# Designing a nanobody against a ClpX-type ZB domain

The target is a ClpX-type ZB domain-containing protein from the Terrabacteria group.

Target sequence: MTGEDLKCSFCNKQQAQVKKLIKGLEANICDECINHFTVSVERPMKIFDGYKSKCSFCGRTQRNENDIFYEKNGVYICYECLDLCRQILE

Starting nanobody, numbered sequentially along the chain: QVQLQESGGGLVQAGGSLRLSCAASGSTVEDNRMTWYRQAPGKQREWVATMYPFYLTTYASSVEGRFTLSRDNAKNTVYLQMNSLKPEDTAVYYCNLYKSGRDYWGQGTQVTVSS

Predicted complex (target, then binder):
């Protein structure tokens, strides 16, 4: 109930260990992971999986092969959610 | 023009639950930043939780893990589910809509948590 909701889903750091924790529908992302995904330019990415992967934050599926999702440990964040997370941090 | 109406407050024993509602008119909850604040007698208004577009939420550390934001776009309403309530959660809870540099406030709903 409490401990699982207080961690970043990508790096497992606790709320007290990070500056900001943003919660989505099924996952959480911290400021450090937001920055990591923002600056990673050579990250291997799964571009299209036939509507199987859903954004863990807003629930949408990829629309086409150019619709970028970021993934770590089975947790997904779409480009739109990541962009909003960046705006929330600024 | 923008109007907010809070409801769902009341008296509850410690450990109990309440769900607060904030119904909006004149603007949509889905498109705007929606925030709950609370104010206990003699204290400054305290930020509780914020919902951003795309269901993204942030919470004050004092309520994280116990309180959950949600919304119903068809009813244009934001909810604050409050679980594991403590006497220190006693306050008037205010809903806020932020749009275009302006804050809109409801009149508040009283939450009282007894031992």
């Amino acid at each position: 109930m409490t401990g699982e909701d207080l961690k970043c889903s990508f790096c497992n750091k606790q709320q007290a260990q990070v500056k900001k924790l943003i919660k989505g529908l099924e996952a959480n992302i911290c400021d450090e992971c937001i920055n990591h995904f923002t600056v990673s330019v050579e990250r291997p990415m799964k571009i299209f999986d036939g509507y199987k992967s859903k954004c863990s934050f807003c629930g949408r599926t990829q629309r086409n092969e150019n619709d970028i999702f970021y993934e770590k440990n089975g947790v997904y964040i779409c480009y739109e959610c990541l962009d909003l997370c960046r705006q929330i941090l600024e | 023009q923008v109007q907010l109406q809070e409801s769902g407050g009341g008296l509850v024993q410690a450990g109990g639950s309440l769900r607060l509602s904030c119904a909006a008119s004149g603007s949509t909850v889905e498109d705007n930043r929606m925030t709950w604040y609370r104010q206990a007698p003699g204290k400054q208004r305290e930020w509780v939780a914020t919902m951003y577009p795309f269901y993204l939420t942030t919470y004050a550390s004092s309520v994280e893990g116990r309180f959950t934001l949600s919304r119903d776009n068809a009813k244009n309403t934001v909810y604050l589910q409050m679980n594991s309530l403590k006497p220190e959660d006693t306050a008037v809870y205010y809903c806020n809509l932020y749009k275009s540099g302006r804050d809109y406030w409801g009149q508040g709903t009283q939450v009282t948590v007894s031992s």

Every structure and outcome here comes from prediction, not measurement.

## Step 1: Y52I and T57Q

Q: What do Y52I and T57Q do in the binder's CDR2 loop?

A: The variant ranks lower than the starting design, our first template. An aromatic ring becomes a branched hydrocarbon, and threonine becomes a longer amide. Neither design docks reliably, so contacts cannot explain the drop.

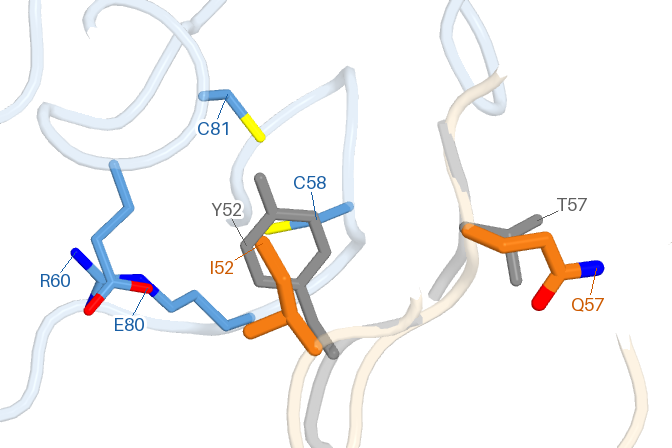
Y52I and T57Q near target C58, R60, E80 and C81, with the old binder overlaid on the new pose (old side chains gray, new orange, target blue). Dashes in these pictures mark polar contacts in a single prediction; the text goes by what most predictions agree on, which may be fewer bonds.

## Step 2: P53L and T58I

Q: How do P53L and T58I fare?

A: The modelled interaction gets weaker. Both substitutions add hydrophobic bulk to CDR2, but the binder's placement remains uncertain.

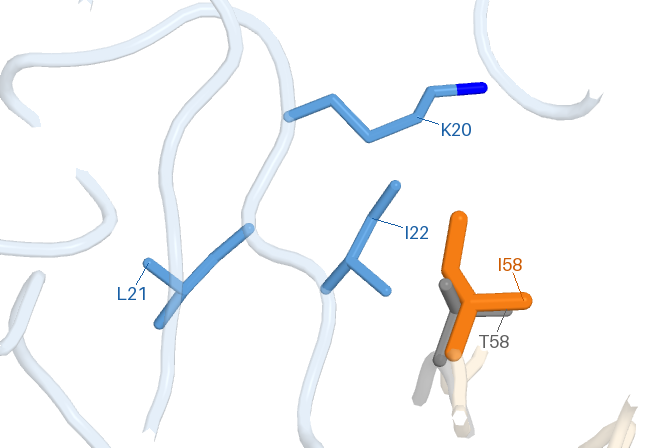
T58I beside target K20, L21 and I22.

## Step 3: Y55K and Y59F

Q: What about replacing two binder tyrosines, with Y55K and Y59F?

A: This pair ranks lower. Position 55 gains a positive charge and position 59 loses a hydroxyl, with no dependable pose to interpret.

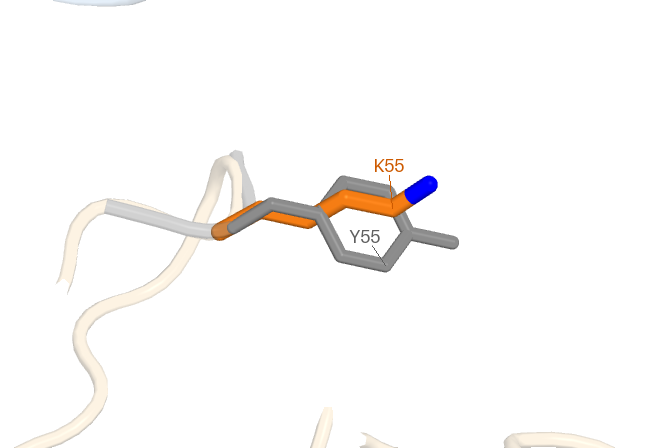
Y55K, with the old binder overlaid on the new pose and no target residue close enough to draw.

## Step 4: Y52L and L56F

Q: What follows from Y52L and L56F?

A: A weaker modelled interaction. Removing a ring at binder position 52 and adding one at 56 leaves the docking unresolved.

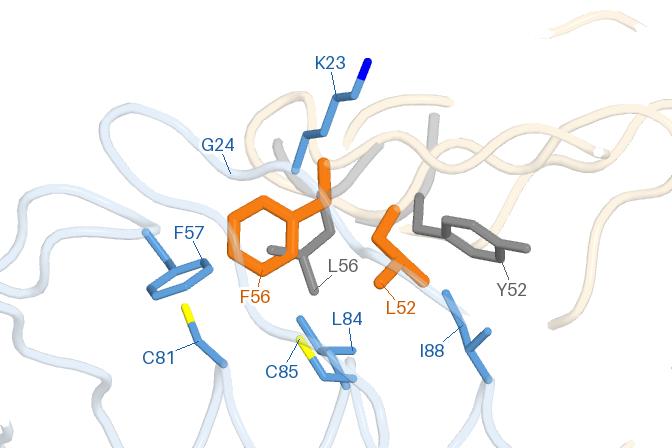
Y52L and L56F near target K23, F57, C81, L84 and I88.

## Step 5: Y55F and T57I

Q: Where do Y55F and T57I leave the design?

A: Lower in the ranking, so the starting sequence remains the template. Each substitution removes a hydroxyl, and the greasier loop still finds no convincing placement.

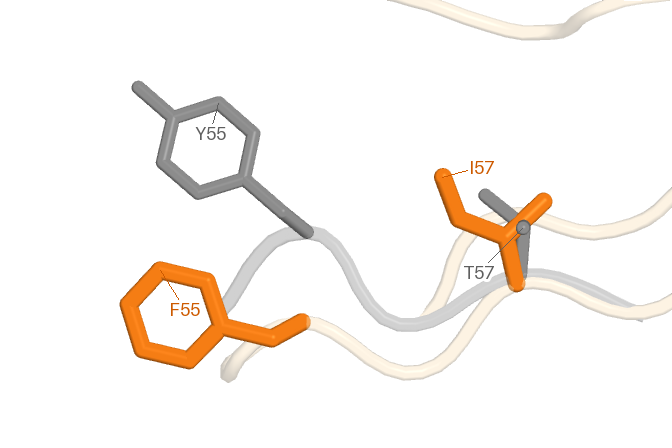
Y55F and T57I, with the old binder overlaid on the new pose.

## Step 6: P53I and F54Y

Q: What happens with P53I and F54Y?

A: The modelled interaction gets stronger, and this becomes the template. A credible pose appears: binder Y54 rests against target helix residues E80, C81 and L84, while I53 grazes L84. Losing proline may free the loop's backbone, and tyrosine plausibly suits a partly polar, partly hydrophobic surface. Neither substitution can take sole credit.

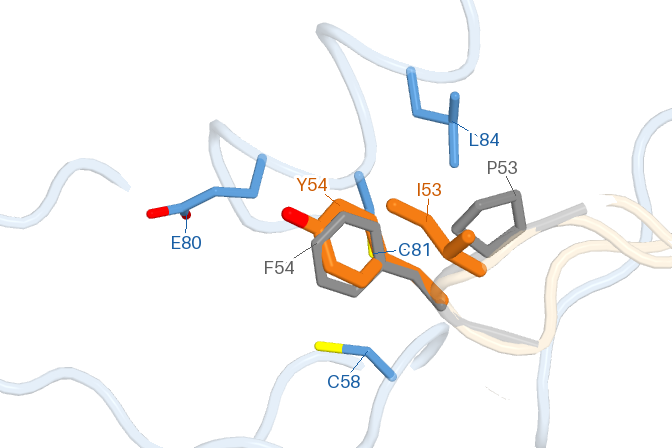
P53I and F54Y beside target C58, E80, C81 and L84.

## Step 7: I53P and Y55G

Q: How does the template respond to I53P and Y55G?

A: The variant ranks far lower. Binder I53 brushes target L84 and Y55 lies against L25 in the template, but afterwards no reliable pose remains. Restoring rigid proline alongside a flexible glycine may reshape the loop.

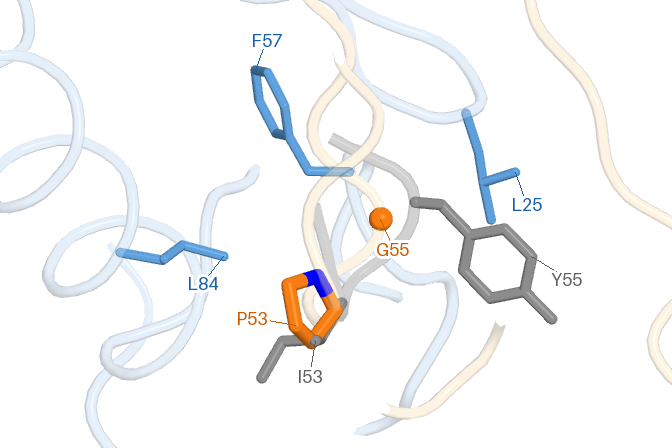
I53P and Y55G overlaid on the earlier pose, near target L25, F57 and L84.

## Step 8: Y52W and T58W

Q: What is the effect of two tryptophans, Y52W and T58W?

A: The modelled interaction becomes much weaker. In the template, binder Y52 meets target I88, and T58 sits against K20 and I22. The variant's placement is uncertain, perhaps because one or both sites lack room for such a large ring.

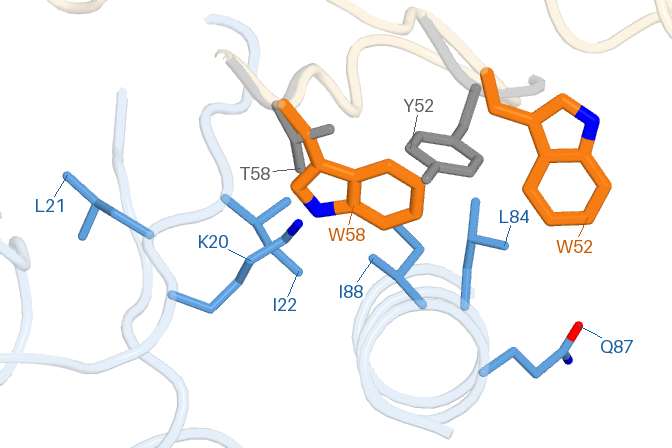
Y52W and T58W on the earlier pose, near target K20, I22, L84 and I88.

## Step 9: Y52H and T57D

Q: And the polar substitutions Y52H and T57D?

A: They rank much lower. The template's pose, with binder Y52 on target I88 and a backbone hydrogen bond between binder T57 and target K23, is no longer trustworthy. Histidine may suit the hydrophobic I88 poorly, and aspartate generally disfavors strand-like backbone pairing.

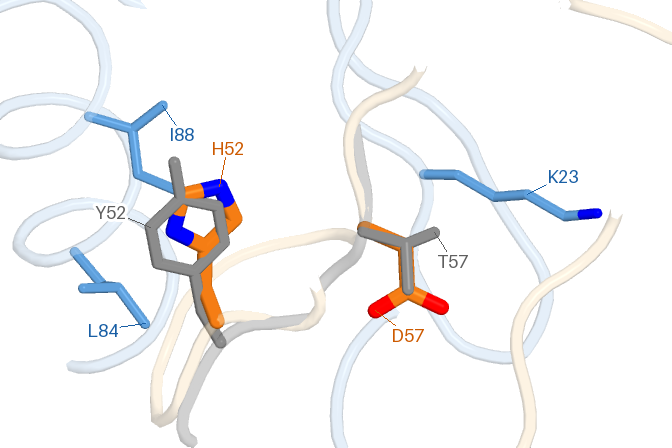
Y52H and T57D on the earlier pose, near target K23, L84 and I88.

## Step 10: Y52V and Y54Q

Q: What comes of Y52V and Y54Q?

A: The modelled interaction weakens sharply. The two binder tyrosines cover target I88 and the E80, C81 and L84 patch, and without them docking is unresolved. Small valine and flexible glutamine probably cannot supply the same broad surfaces.

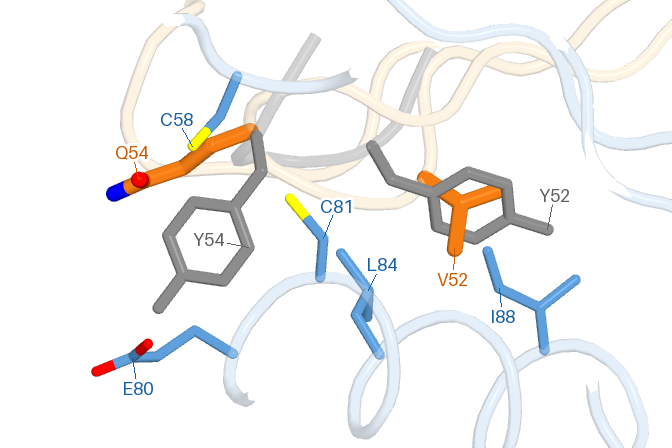
Y52V and Y54Q on the earlier pose, near target E80, C81, L84 and I88.

## Step 11: Y55G and Y98T

Q: How does Y55G fare alongside Y98T in CDR3?

A: The design ranks higher, and both substitutions enter the template. Binder position 55 trades packing against target L25 for a glancing contact with K23, while position 98 has no persistent target contact before or after. These contacts do not explain the gain. Glycine's acceptance here does suggest that proline was the larger problem in step 7.

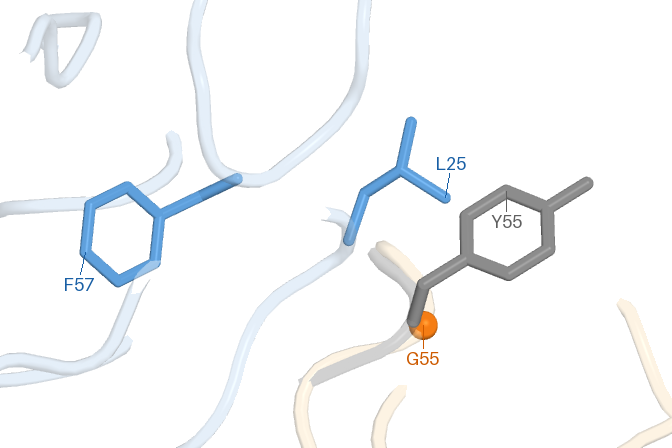
Y55G near target L25 and F57.

## Step 12: G55D and L56I

Q: What do G55D and L56I change?

A: The ranking falls a long way. Binder L56 nestles among target I22, F57 and L84 in the template, with G55 skimming K23, whereas the variant has no settled pose. Isoleucine branches nearer the backbone and may fit this hydrophobic site badly, though the new charge at 55 could also contribute.

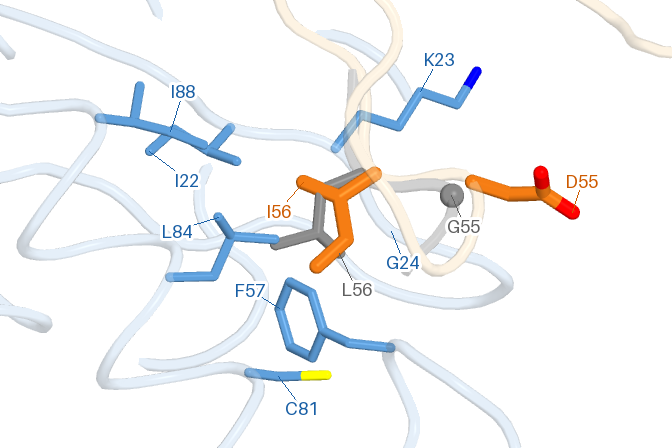
G55D and L56I near target I22, K23, F57 and L84.

## Step 13: Y52F and I53V

Q: What results from the small trims Y52F and I53V?

A: A far weaker modelled interaction. The binder docks differently: position 52 leaves target I88 for E80, C81 and L84, the patch Y54 occupies in the template, and position 53 loses its light touch on L84. Even conservative substitutions can rearrange a predicted interface.

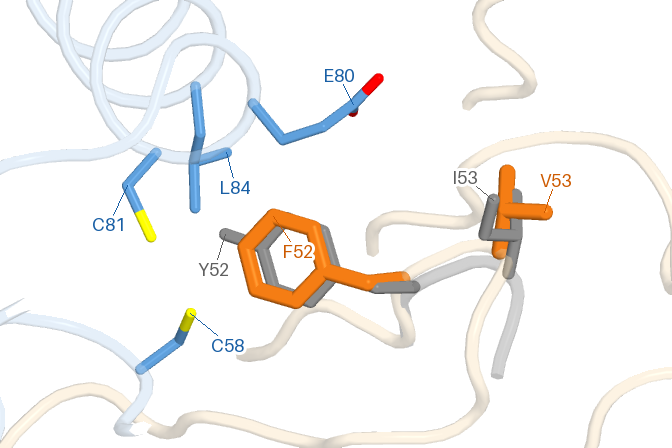
Y52F and I53V, with the old binder overlaid on the new pose, near target C58, E80, C81 and L84.

## Step 14: Y54I and T57K

Q: Where do Y54I and T57K rank?

A: Far below the template. Neither binder Y54's packing on target E80, C81 and L84 nor T57's backbone bond to K23 has a reliable counterpart in the variant. Losing the ring may cost packing, and the new lysine may repel K23.

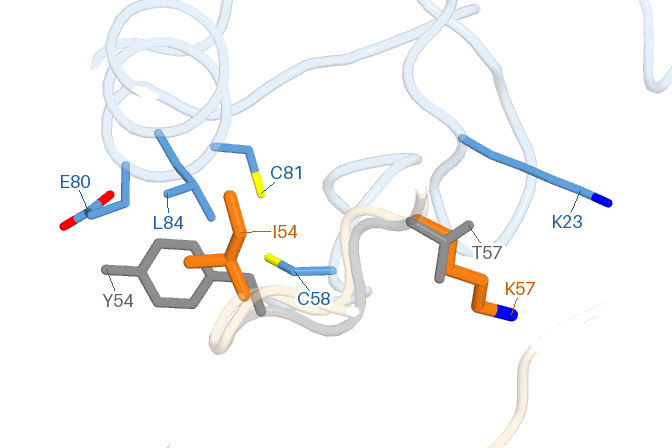
Y54I and T57K on the earlier pose, near target K23, E80, C81 and L84.

## Step 15: T57W and Y59E

Q: How do T57W and Y59E affect the design?

A: They strengthen the modelled interaction and are carried forward. Binder W57 keeps the backbone hydrogen bond with target K23 and now also packs against that lysine. E59 replaces tyrosine's packing on K23 with a salt bridge, and binder L56 additionally reaches target C81. Lysine has a hydrocarbon stem and a positive tip, so a ring and an acid plausibly complement it together.

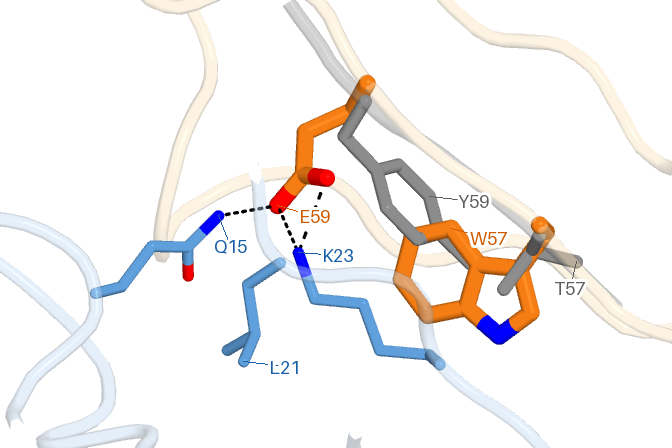
T57W and Y59E beside target Q15, L21 and K23.

## Step 16: G55F and L56P

Q: What happens with G55F and L56P?

A: The modelled interaction gets much weaker. In the template, binder G55 lightly contacts target K23 and G24, while L56 fits among I22, F57, C81 and L84. The variant cannot be placed with confidence. Proline likely sacrifices leucine's packing and constrains the backbone, and phenylalanine may crowd the loop.

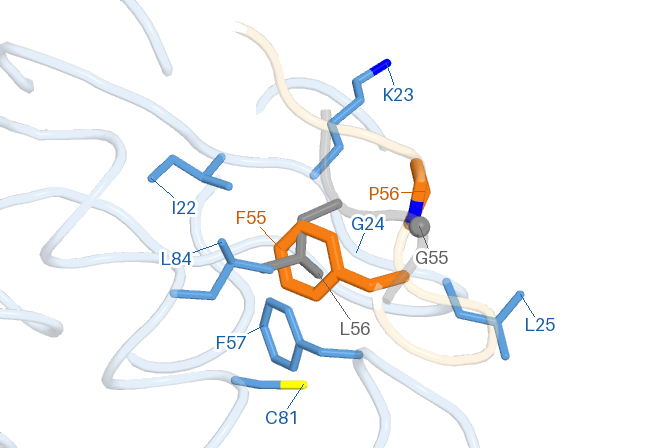
G55F and L56P near target I22, K23, G24, F57, C81 and L84.

## Step 17: Y52F and E59D

Q: How do Y52F and E59D compare with the template?

A: They rank about level, and the template stays. Binder F52 still meets target I88, D59 keeps the K23 salt bridge and adds a hydrogen bond to Q15, and binder I53 settles against L84. The extra contacts bring no clear gain. Y52's hydroxyl looks dispensable here, which casts suspicion on I53V in step 13, although that template was different.

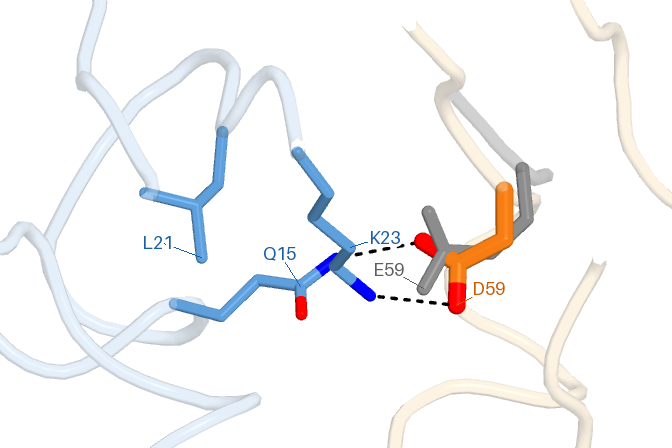
E59D beside target Q15, L21 and K23.

## The resulting design

The best design comes from step 15 and ranks far higher than the start, with a confidently predicted interface. It carries P53I, F54Y, Y55G, T57W, Y59E and Y98T.

Final sequence: QVQLQESGGGLVQAGGSLRLSCAASGSTVEDNRMTWYRQAPGKQREWVATMYIYGLWTEASSVEGRFTLSRDNAKNTVYLQMNSLKPEDTAVYYCNLTKSGRDYWGQGTQVTVSS

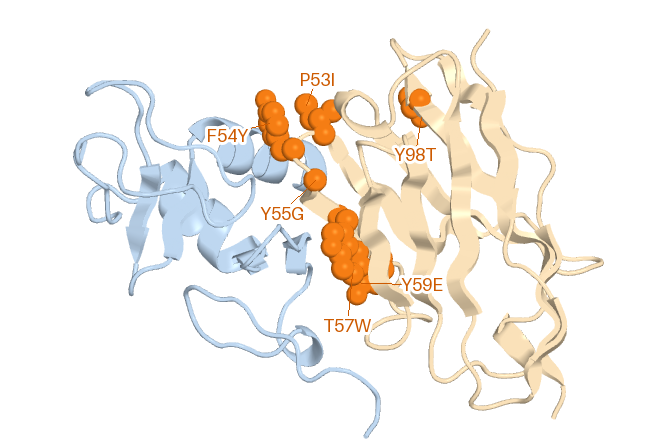
The whole final complex, with the target pale blue, the binder pale orange and side chains that differ from the start as orange spheres.

## What this target wants from a binder

The predictions favor an interface carried by CDR2, though paired substitutions make each position's preference an inference. Against the target's helical surface, they favor tyrosine or phenylalanine at binder position 52 for I88, isoleucine at 53, and tyrosine at 54 for E80, C81 and L84. Leucine at 56 fills the hydrophobic site formed by target I22, F57, C81 and L84, with glycine accepted at 55.

Along the target's strand, they favor surrounding K23 with a backbone hydrogen bond and tryptophan packing from binder position 57, plus either acidic residue at 59. Compact binder T58 lies against target K20 and I22, and framework E64 contacts target Q15.

Substitutions to avoid, judging by the lower-ranked pairs, include proline at binder position 53 or 56, tryptophan at 52 or 58, aliphatic residues or histidine at 52, loss of the ring at 54, isoleucine at 56, and charges at 55 or 57.